Mutating a nanobody against a bacterial EthD domain-containing protein

Target, the EthD domain-containing protein: MAKYVLLALNGPTDGEGDEQAFNTWYDEVHLPDLLSIDGVTSARRYKVVLGNRVEWPYVAAYEIETDDVEAFMNDLGTKPRPFTPTMDRTRSGFVLAQQISE

Starting binder, a nanobody (VHH): QLQLVESGGGLVQAGGSLRLSCTASGRTFLMGWFRQGPGKEREFVARIGFLGSITYYADSVKGRFTISRDNAKNTLYLQMNSLKSEDTAVYYCAALLNIWGYDLEDADSWGKGTRVTVSS

In silico complex, binder last:
């Protein structure tokens, strides 16, 4: 099996209480949902304290082991998942990277 | 903003073949083809995963159409064989940049379309 990291880069909308609602949803609903997927071996969230060329305030890091990363990502991308309205979709991004060192 | 430009449409006789292309201005996650025939709603044709090995087809085109992509060129293809008059439509390229649980019908970007006319 090959090992990957998926970095999800995102943040809340700008309304009052939106950051708290976003983080509560992420920690209580979204992170456990993704961690339950076969092949996801860890999931952790980080608050950005210093960024360059990036404007996202939060990072989720998922470690993934799979024999077929395209199938894994296809299942992730085509399975409906409800998202909080407090996630700012205009400031989200991702990186999928294969581990090349121990 | 991602741009999608289709090409390769035209007039072809029933039983003939045509290859559509769609060039993206940047990298994409999921890509696919939709079509809209005269007086009909837009319908799904085919989609392909980001490495090009996972494909999915509408029942009406299975065995006749082949979707593929060349990521070095940011280009999506649709090889259409054994064309029927029912395949007459404007064909649209669609791309999804987000990895989070969205249907390709709600894609972030759509091309302007390329017309395919199949004559009997």

Residues are numbered sequentially along each chain, not by an antibody scheme. The site centres on a helical stretch of the target that carries Val69, Glu70, Met73, Asn74, Leu76, Gly77 and Thr78. Nearby are the target's strand residues Leu6, Phe94 and Leu96, its helical His30 and Leu34, and its loop residues Arg81, Phe83 and Arg89.

At the start, binder residues 50 to 54 gather around target Glu70, while binder Phe29 and residues 99 to 102 cover the adjoining surface. All structures and effects on binding here are estimates from a structure prediction model, not measurements. Each trial mutates the template, meaning the best binder so far.

Trial 1. Q: Does the Arg47→Thr + Ile99→Met + Tyr102→Thr variant weaken or strengthen association with the target? A: It is predicted to weaken it greatly, so the template stays. Binder Ile99 had rested on target Leu6, Met73 and Phe94, and binder Tyr102 had hydrogen-bonded to target Gly77 and Arg89. The variant cannot be placed reliably, so no single mutation can be blamed.

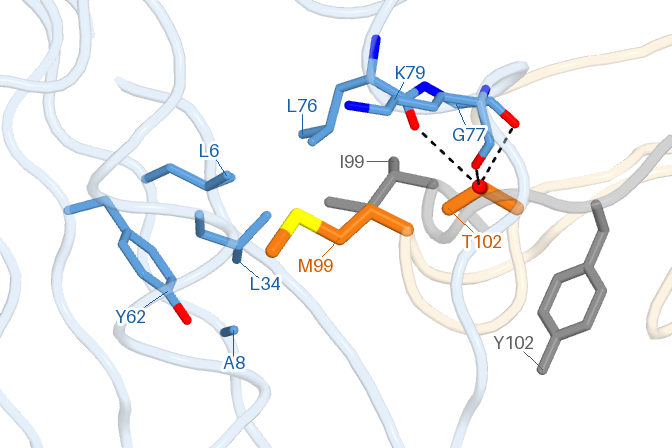
Ile99→Met and Tyr102→Thr near target Leu6, Leu76 and Gly77, with old side chains gray, new ones orange and target residues blue. Throughout, dashed lines are the polar contacts of just the one model drawn; the text follows the consensus of the predictions, so the two can differ.

Trial 2. Q: True or false: the Gly49→Lys + Gly52→Thr + Gly101→Phe variant binds less tightly than the template. A: True, far less tightly in the prediction, and it is dropped. The backbones of binder Gly52 and Gly101 had hydrogen-bonded to target Glu70 and Gly77, respectively. These larger side chains may crowd such close approaches, though no dependable pose shows it.

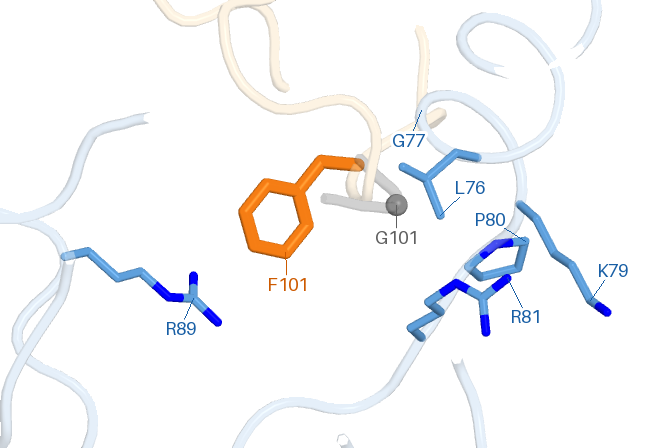
Gly101→Phe, laid onto the template's pose, near target Leu76, Gly77 and Arg81.

Trial 3. Q: If the template acquires Leu51→His + Gly101→Glu + Tyr102→Gln, which way would binding move? A: Sharply downward, by prediction, so the template stands. Binder Leu51 had leaned on target Glu70, and binder Tyr102 on target Arg89. Both contact loops change together, and the resulting pose is too uncertain to reveal a cause.

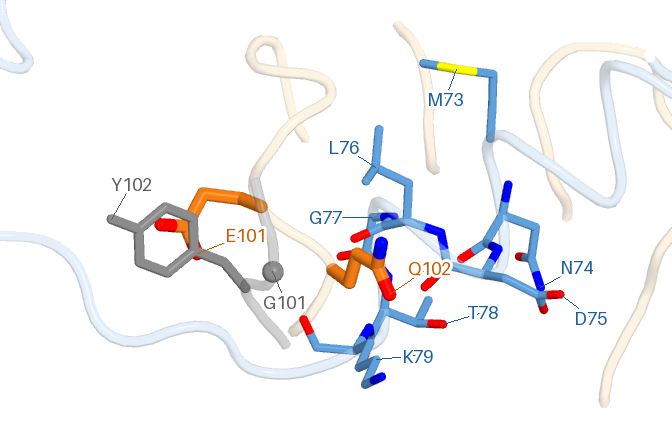
Tyr102→Gln and Gly101→Glu, laid onto the template's pose, near target Met73, Asn74 and Gly77.

Trial 4. Q: Does Ser53→Lys + Ile99→Leu + Gly101→Ser weaken or strengthen the association? A: It strengthens it in the model, and this variant becomes the template. Binder Lys53 trades serine's side-chain hydrogen bond to target Glu70 for packing, Leu99 keeps isoleucine's hydrophobic partners, and Ser101 makes no lasting contact. The pose shifts: binder residues 101 and 102 lose their backbone bonds to target Gly77, while binder Ile54 gains one to target Glu70. Binder Trp100 moves from target Leu34 and Leu76 to target Arg89 and Ser92. The benefit may come from this overall reseating.

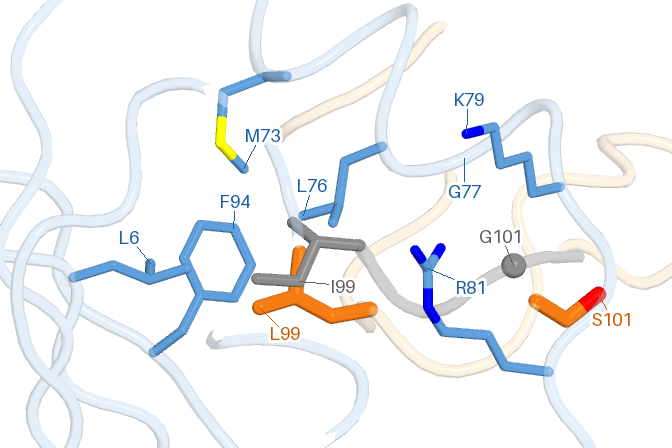
Ile99→Leu and Gly101→Ser with target Leu6, Met73, Gly77 and Phe94.

Trial 5. Q: True or false: the Gly49→Tyr + Lys53→His + Tyr102→Thr variant binds less tightly than the template. A: True, predicted binding is weaker, and the template is kept. Binder Tyr49 adds a hydrogen bond to target Asn74, and binder His53 keeps lysine's contacts. Binder Thr102 touches target Gly77 and Thr78 but lacks tyrosine's bond to the target Met73 backbone, while binder Trp100 returns to target Leu34 and Leu76. These mixed changes do not clearly explain the decline.

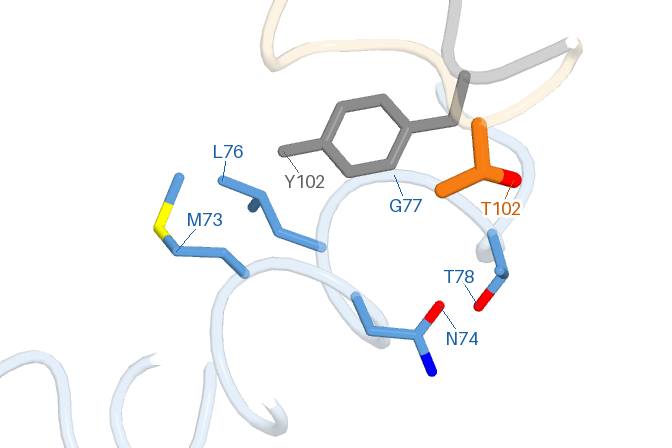
Tyr102→Thr beside target Met73, Gly77 and Thr78.

Trial 6. Q: Suppose the template takes on Arg47→Trp + Leu51→Trp + Leu99→Val: where would binding go? A: Far downward, the model suggests, and nothing is kept. Binder Arg47 had hydrogen-bonded to target Asn74. The tryptophans may be too bulky, and valine may fall short of target Leu6 and Phe94, but no credible pose tests either idea.

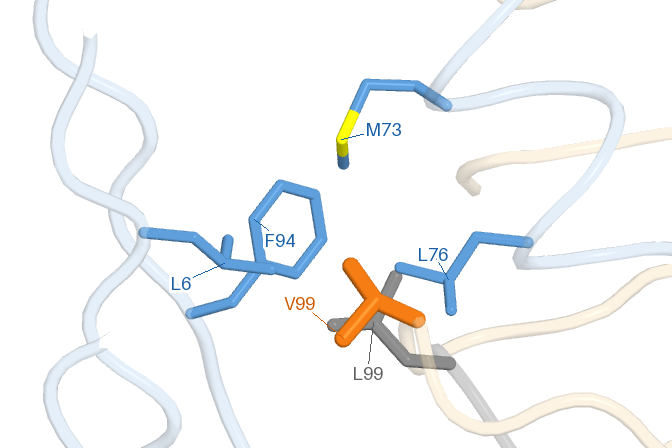
Leu99→Val with target Leu6, Met73 and Phe94.

Trial 7. Q: Does Gly49→Ser + Ile54→Val + Tyr102→Leu weaken or strengthen the association? A: It greatly weakens the computed association and is set aside. Binder Ile54 had lain against target Glu70, Ala71 and Asn74. Valine offers less surface there, and leucine at binder position 102 has no hydrogen-bonding side chain. With the variant's placement unresolved, the cause remains open.

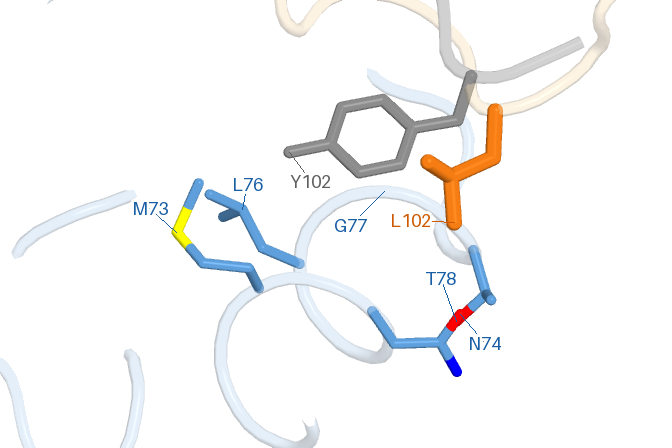
Tyr102→Leu beside target Met73, Asn74 and Gly77.

Trial 8. Q: True or false: the Arg47→Asp + Leu51→Gln + Trp100→Ala variant binds less tightly than the template. A: True, by a wide predicted margin, so it is discarded. Binder Trp100 had covered target Phe83, Met87, Arg89 and Ser92, which alanine's methyl group could hardly span. That loss plausibly contributes, although other mutations accompany it and the new pose is unreliable.

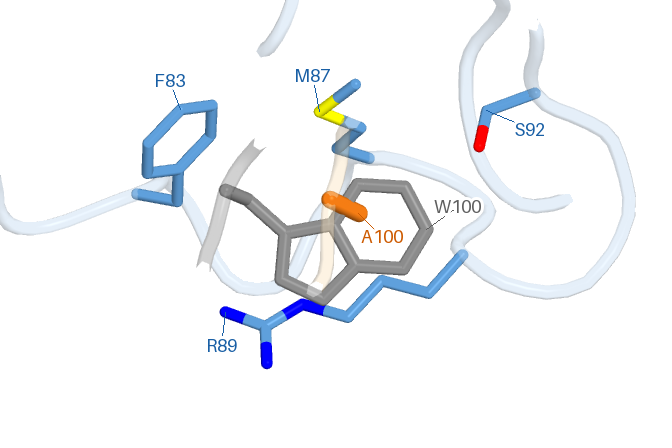
Trp100→Ala, laid onto the template's pose, with target Phe83, Met87, Arg89 and Ser92.

Trial 9. Q: If the template acquires Arg47→Leu + Gly52→Asn + Leu99→Lys, which way would binding move? A: Steeply downward is the expectation, and the template holds. No trustworthy pose emerges. Binder Leu47 cannot reproduce arginine's hydrogen bond to target Asn74, and binder Lys99 would bring a charge against the target's nonpolar Leu6, Met73 and Phe94, probably at a cost.

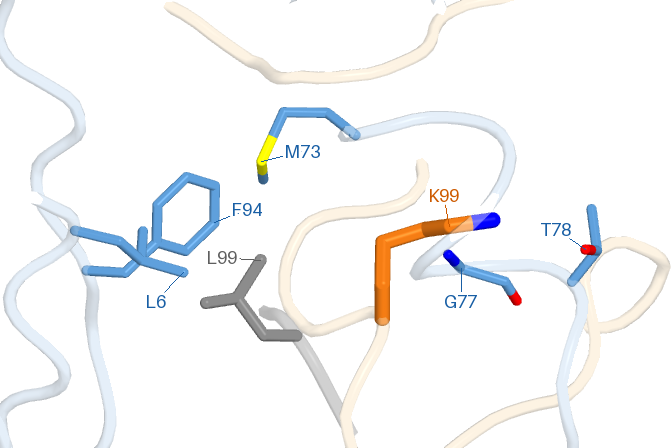
Leu99→Lys with target Leu6, Met73 and Phe94.

Trial 10. Q: Does Arg47→Glu + Ile54→Glu + Trp100→Phe weaken or strengthen the association? A: It weakens it severely in the prediction and is not adopted. Binder Glu47 loses hold of target Asn74, while binder Phe100 keeps tryptophan's partners. Binder Glu54 hydrogen-bonds to target Asn74 but sits close to the target's Asp68 and Glu70. Repulsion among these negative charges is a likely contributor.

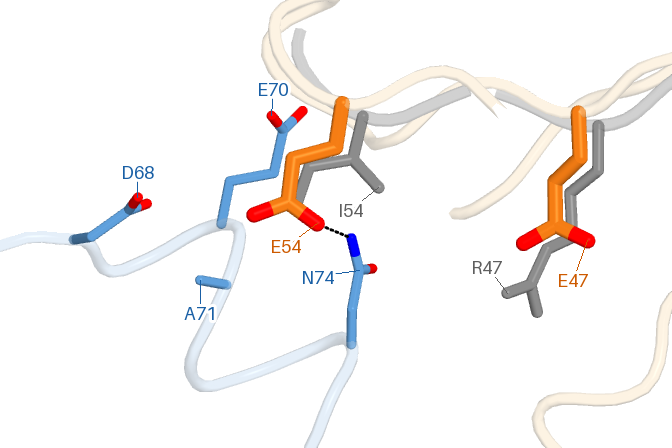
Ile54→Glu and Arg47→Glu with target Asp68, Glu70 and Asn74.

Trial 11. Q: True or false: the Phe29→Tyr + Arg47→Ser + Leu51→Ser variant binds less tightly than the template. A: True, modelled binding is much weaker, and the template remains. Binder Phe29 had nestled against target Met73 and Phe94, where an added hydroxyl may be unwelcome. The serines also offer less reach toward target Asn74 and Glu70. Without a firm pose, both explanations are tentative.

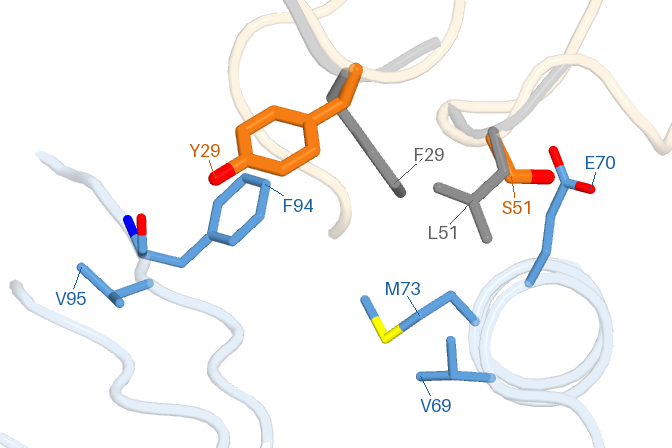
Leu51→Ser and Phe29→Tyr, laid onto the template's pose, with target Glu70, Met73 and Phe94.

Trial 12. Q: Were the template to gain Gly49→Ser + Ile54→Ser + Leu97→Thr, where would binding go? A: Far downward, as computed, so none is retained. Binder Ser49 gains a hydrogen bond to target Glu70, but binder Ser54 only grazes that residue, losing isoleucine's packing and backbone bond. Binder residue 97 still just brushes target Phe94. This combination seems to loosen the loop's grip.

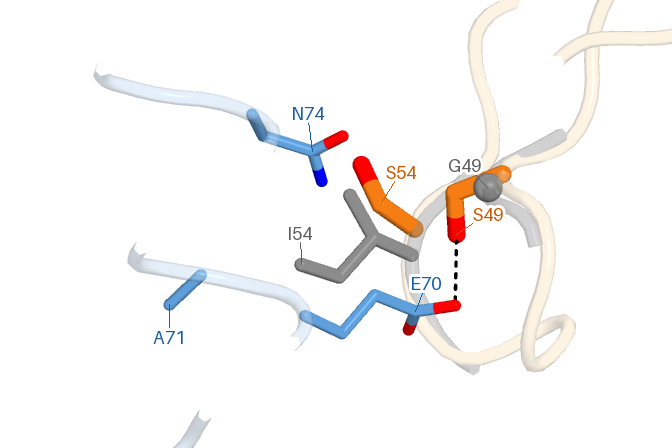
Ile54→Ser and Gly49→Ser with target Glu70, Ala71 and Asn74.

Trial 13. Q: Does Gly49→Ser + Phe50→Trp + Ile54→Ser weaken or strengthen the association? A: A large weakening is predicted, and the template is unchanged. Binder Phe50 had fitted against target Val69, Glu70, Met73 and Leu96. Tryptophan may overfill that space, but the pose is uncertain, and both serines also appear in trial 12.

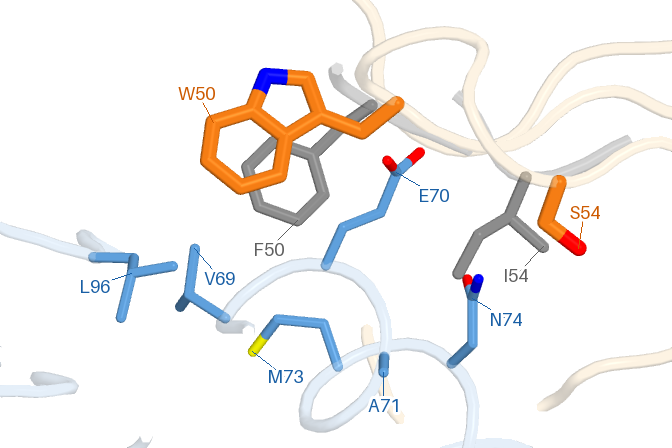
Phe50→Trp and Ile54→Ser with target Val69, Glu70, Met73 and Leu96.

Trial 14. Q: True or false: the Lys53→His + Leu99→Ile + Tyr102→Thr variant binds less tightly than the template. A: False; it is predicted to bind more tightly and becomes the template. Binder His53 keeps the backbone bond to target Glu70, and the restored Ile99 keeps leucine's partners. Binder Thr102 lies along target Asn74, Gly77 and Thr78, regaining the backbone bond to Gly77. Binder Trp100 leaves target Arg89 and Ser92 for target His30, Leu34 and Leu76. The trial 5 variant differs only in having Tyr49 and Leu99, so the contrast traces to one or both of those binder positions.

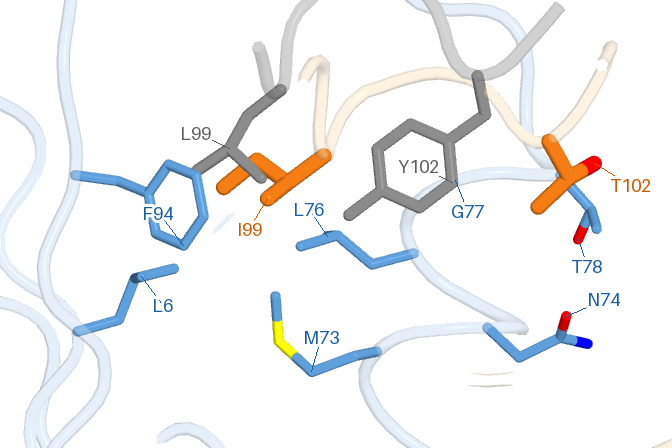
Leu99→Ile and Tyr102→Thr with target Leu6, Met73, Gly77, Thr78 and Phe94.

Trial 15. Q: If the template acquires Phe50→Gly + Leu51→Tyr + Ile99→Phe, which way would binding move? A: Strongly downward in the model, so the variant is dropped. Binder Phe50 and Ile99 had both pressed on target Met73 and its hydrophobic neighbours. Removing one side chain while enlarging the other may spoil that fit, though no reliable pose confirms it.

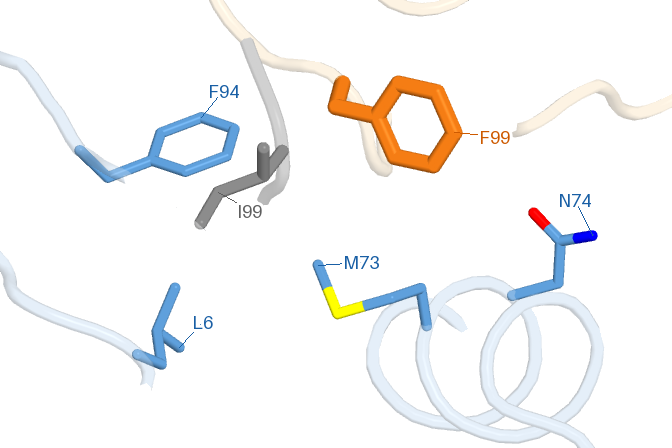
Ile99→Phe with target Leu6, Met73 and Phe94.

Trial 16. Q: Does Gly49→Tyr + Ile54→Ser + Asp106→Glu weaken or strengthen the association? A: Neither; predicted binding is about equal, and the template stays. Binder Tyr49 lies against target Glu70 and Asn74, hydrogen-bonding to the latter, and binder Ser54 adds a side-chain bond to target Glu70. Backbone bonds from binder Phe50 to target Glu70 and from binder Thr102 to target Gly77 disappear, perhaps cancelling the gains. Binder residue 106 has no stable contact before or after.

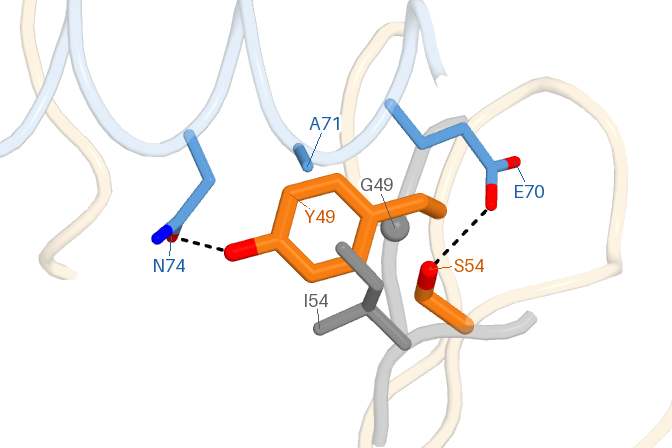
Ile54→Ser and Gly49→Tyr with target Glu70, Ala71 and Asn74.

Trial 17. Q: True or false: the Gly49→Tyr + Ile54→Ser + Leu97→Ile variant binds less tightly than the template. A: False; computed binding is tighter, and all three mutations enter the template. Binder Tyr49 and Ser54 make the same contacts as in trial 16, and the same backbone bonds are lost. The advantage over that variant therefore lies in gaining binder Ile97, keeping binder Asp106, or both. The contacts do not explain it, since Ile97, like leucine, only skims target Phe94.

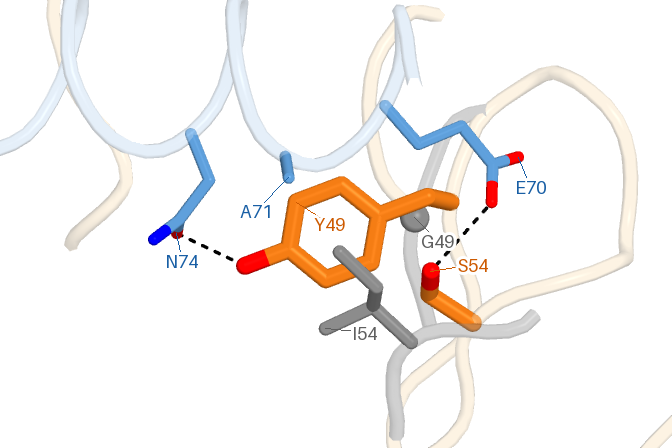
Ile54→Ser and Gly49→Tyr beside target Glu70, Ala71 and Asn74.

Trial 18. Q: Suppose the template takes on Tyr49→Phe + Ile99→Val + Trp100→Glu: where would binding go? A: Far downward, by prediction, and the template stands. Binder Phe49 lacks a hydroxyl to offer target Asn74, and binder Val99 has less packing surface. Binder Glu100 puts a charge where a broad ring had met target His30, Leu34, Leu76, Arg81 and Phe83. Any of these could matter, as the variant has no settled pose.

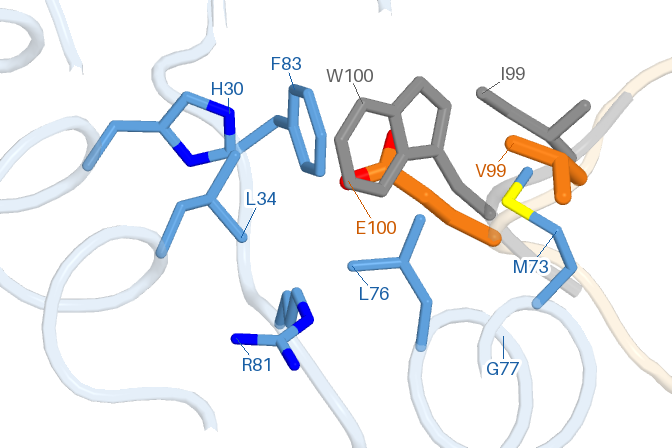
Trp100→Glu and Ile99→Val, laid onto the template's pose, with target Leu34, Met73, Leu76 and Phe83.

The best design overall comes from trial 17 and is predicted to bind far better than the start. Its net mutations are Gly49→Tyr + Ser53→His + Ile54→Ser + Leu97→Ile + Gly101→Ser + Tyr102→Thr.

Its sequence: QLQLVESGGGLVQAGGSLRLSCTASGRTFLMGWFRQGPGKEREFVARIYFLGHSTYYADSVKGRFTISRDNAKNTLYLQMNSLKSEDTAVYYCAALINIWSTDLEDADSWGKGTRVTVSS

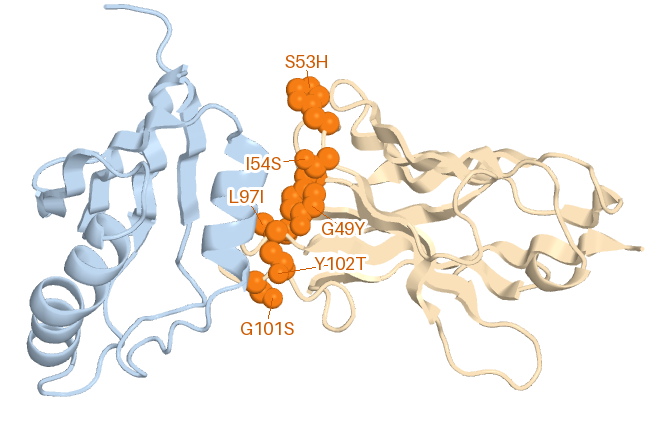
The whole final complex, with the target pale blue, the binder pale orange and side chains that differ from the start as orange spheres.

The predictions favor a binder that wraps one loop around target Glu70. Binder Leu51, Gly52, His53 and Ser54 hold it through backbone hydrogen bonds, so loop shape probably matters alongside side-chain chemistry. Binder Ser54 adds its hydroxyl when accompanied by Tyr49, whose long, polar-tipped ring reaches target Asn74.

They also favor well-fitted hydrophobic side chains: phenylalanines at binder positions 29 and 50 against target Met73, isoleucine or leucine at 99 against target Leu6, Met73 and Phe94, and tryptophan at 100 against target Leu34, Leu76 and Phe83. A compact threonine at binder position 102 can lie along target Asn74 and Gly77.

The predictions argue against an acidic side chain near target Asp68 and Glu70, a charge at binder position 99 or 100, and resizing binder Phe50. Every variant that replaces binder Arg47, Leu51, Gly52 or Trp100, or introduces Ser49, also fares much worse. Because the mutations come in groups, these cautions apply to combinations and do not isolate any one residue.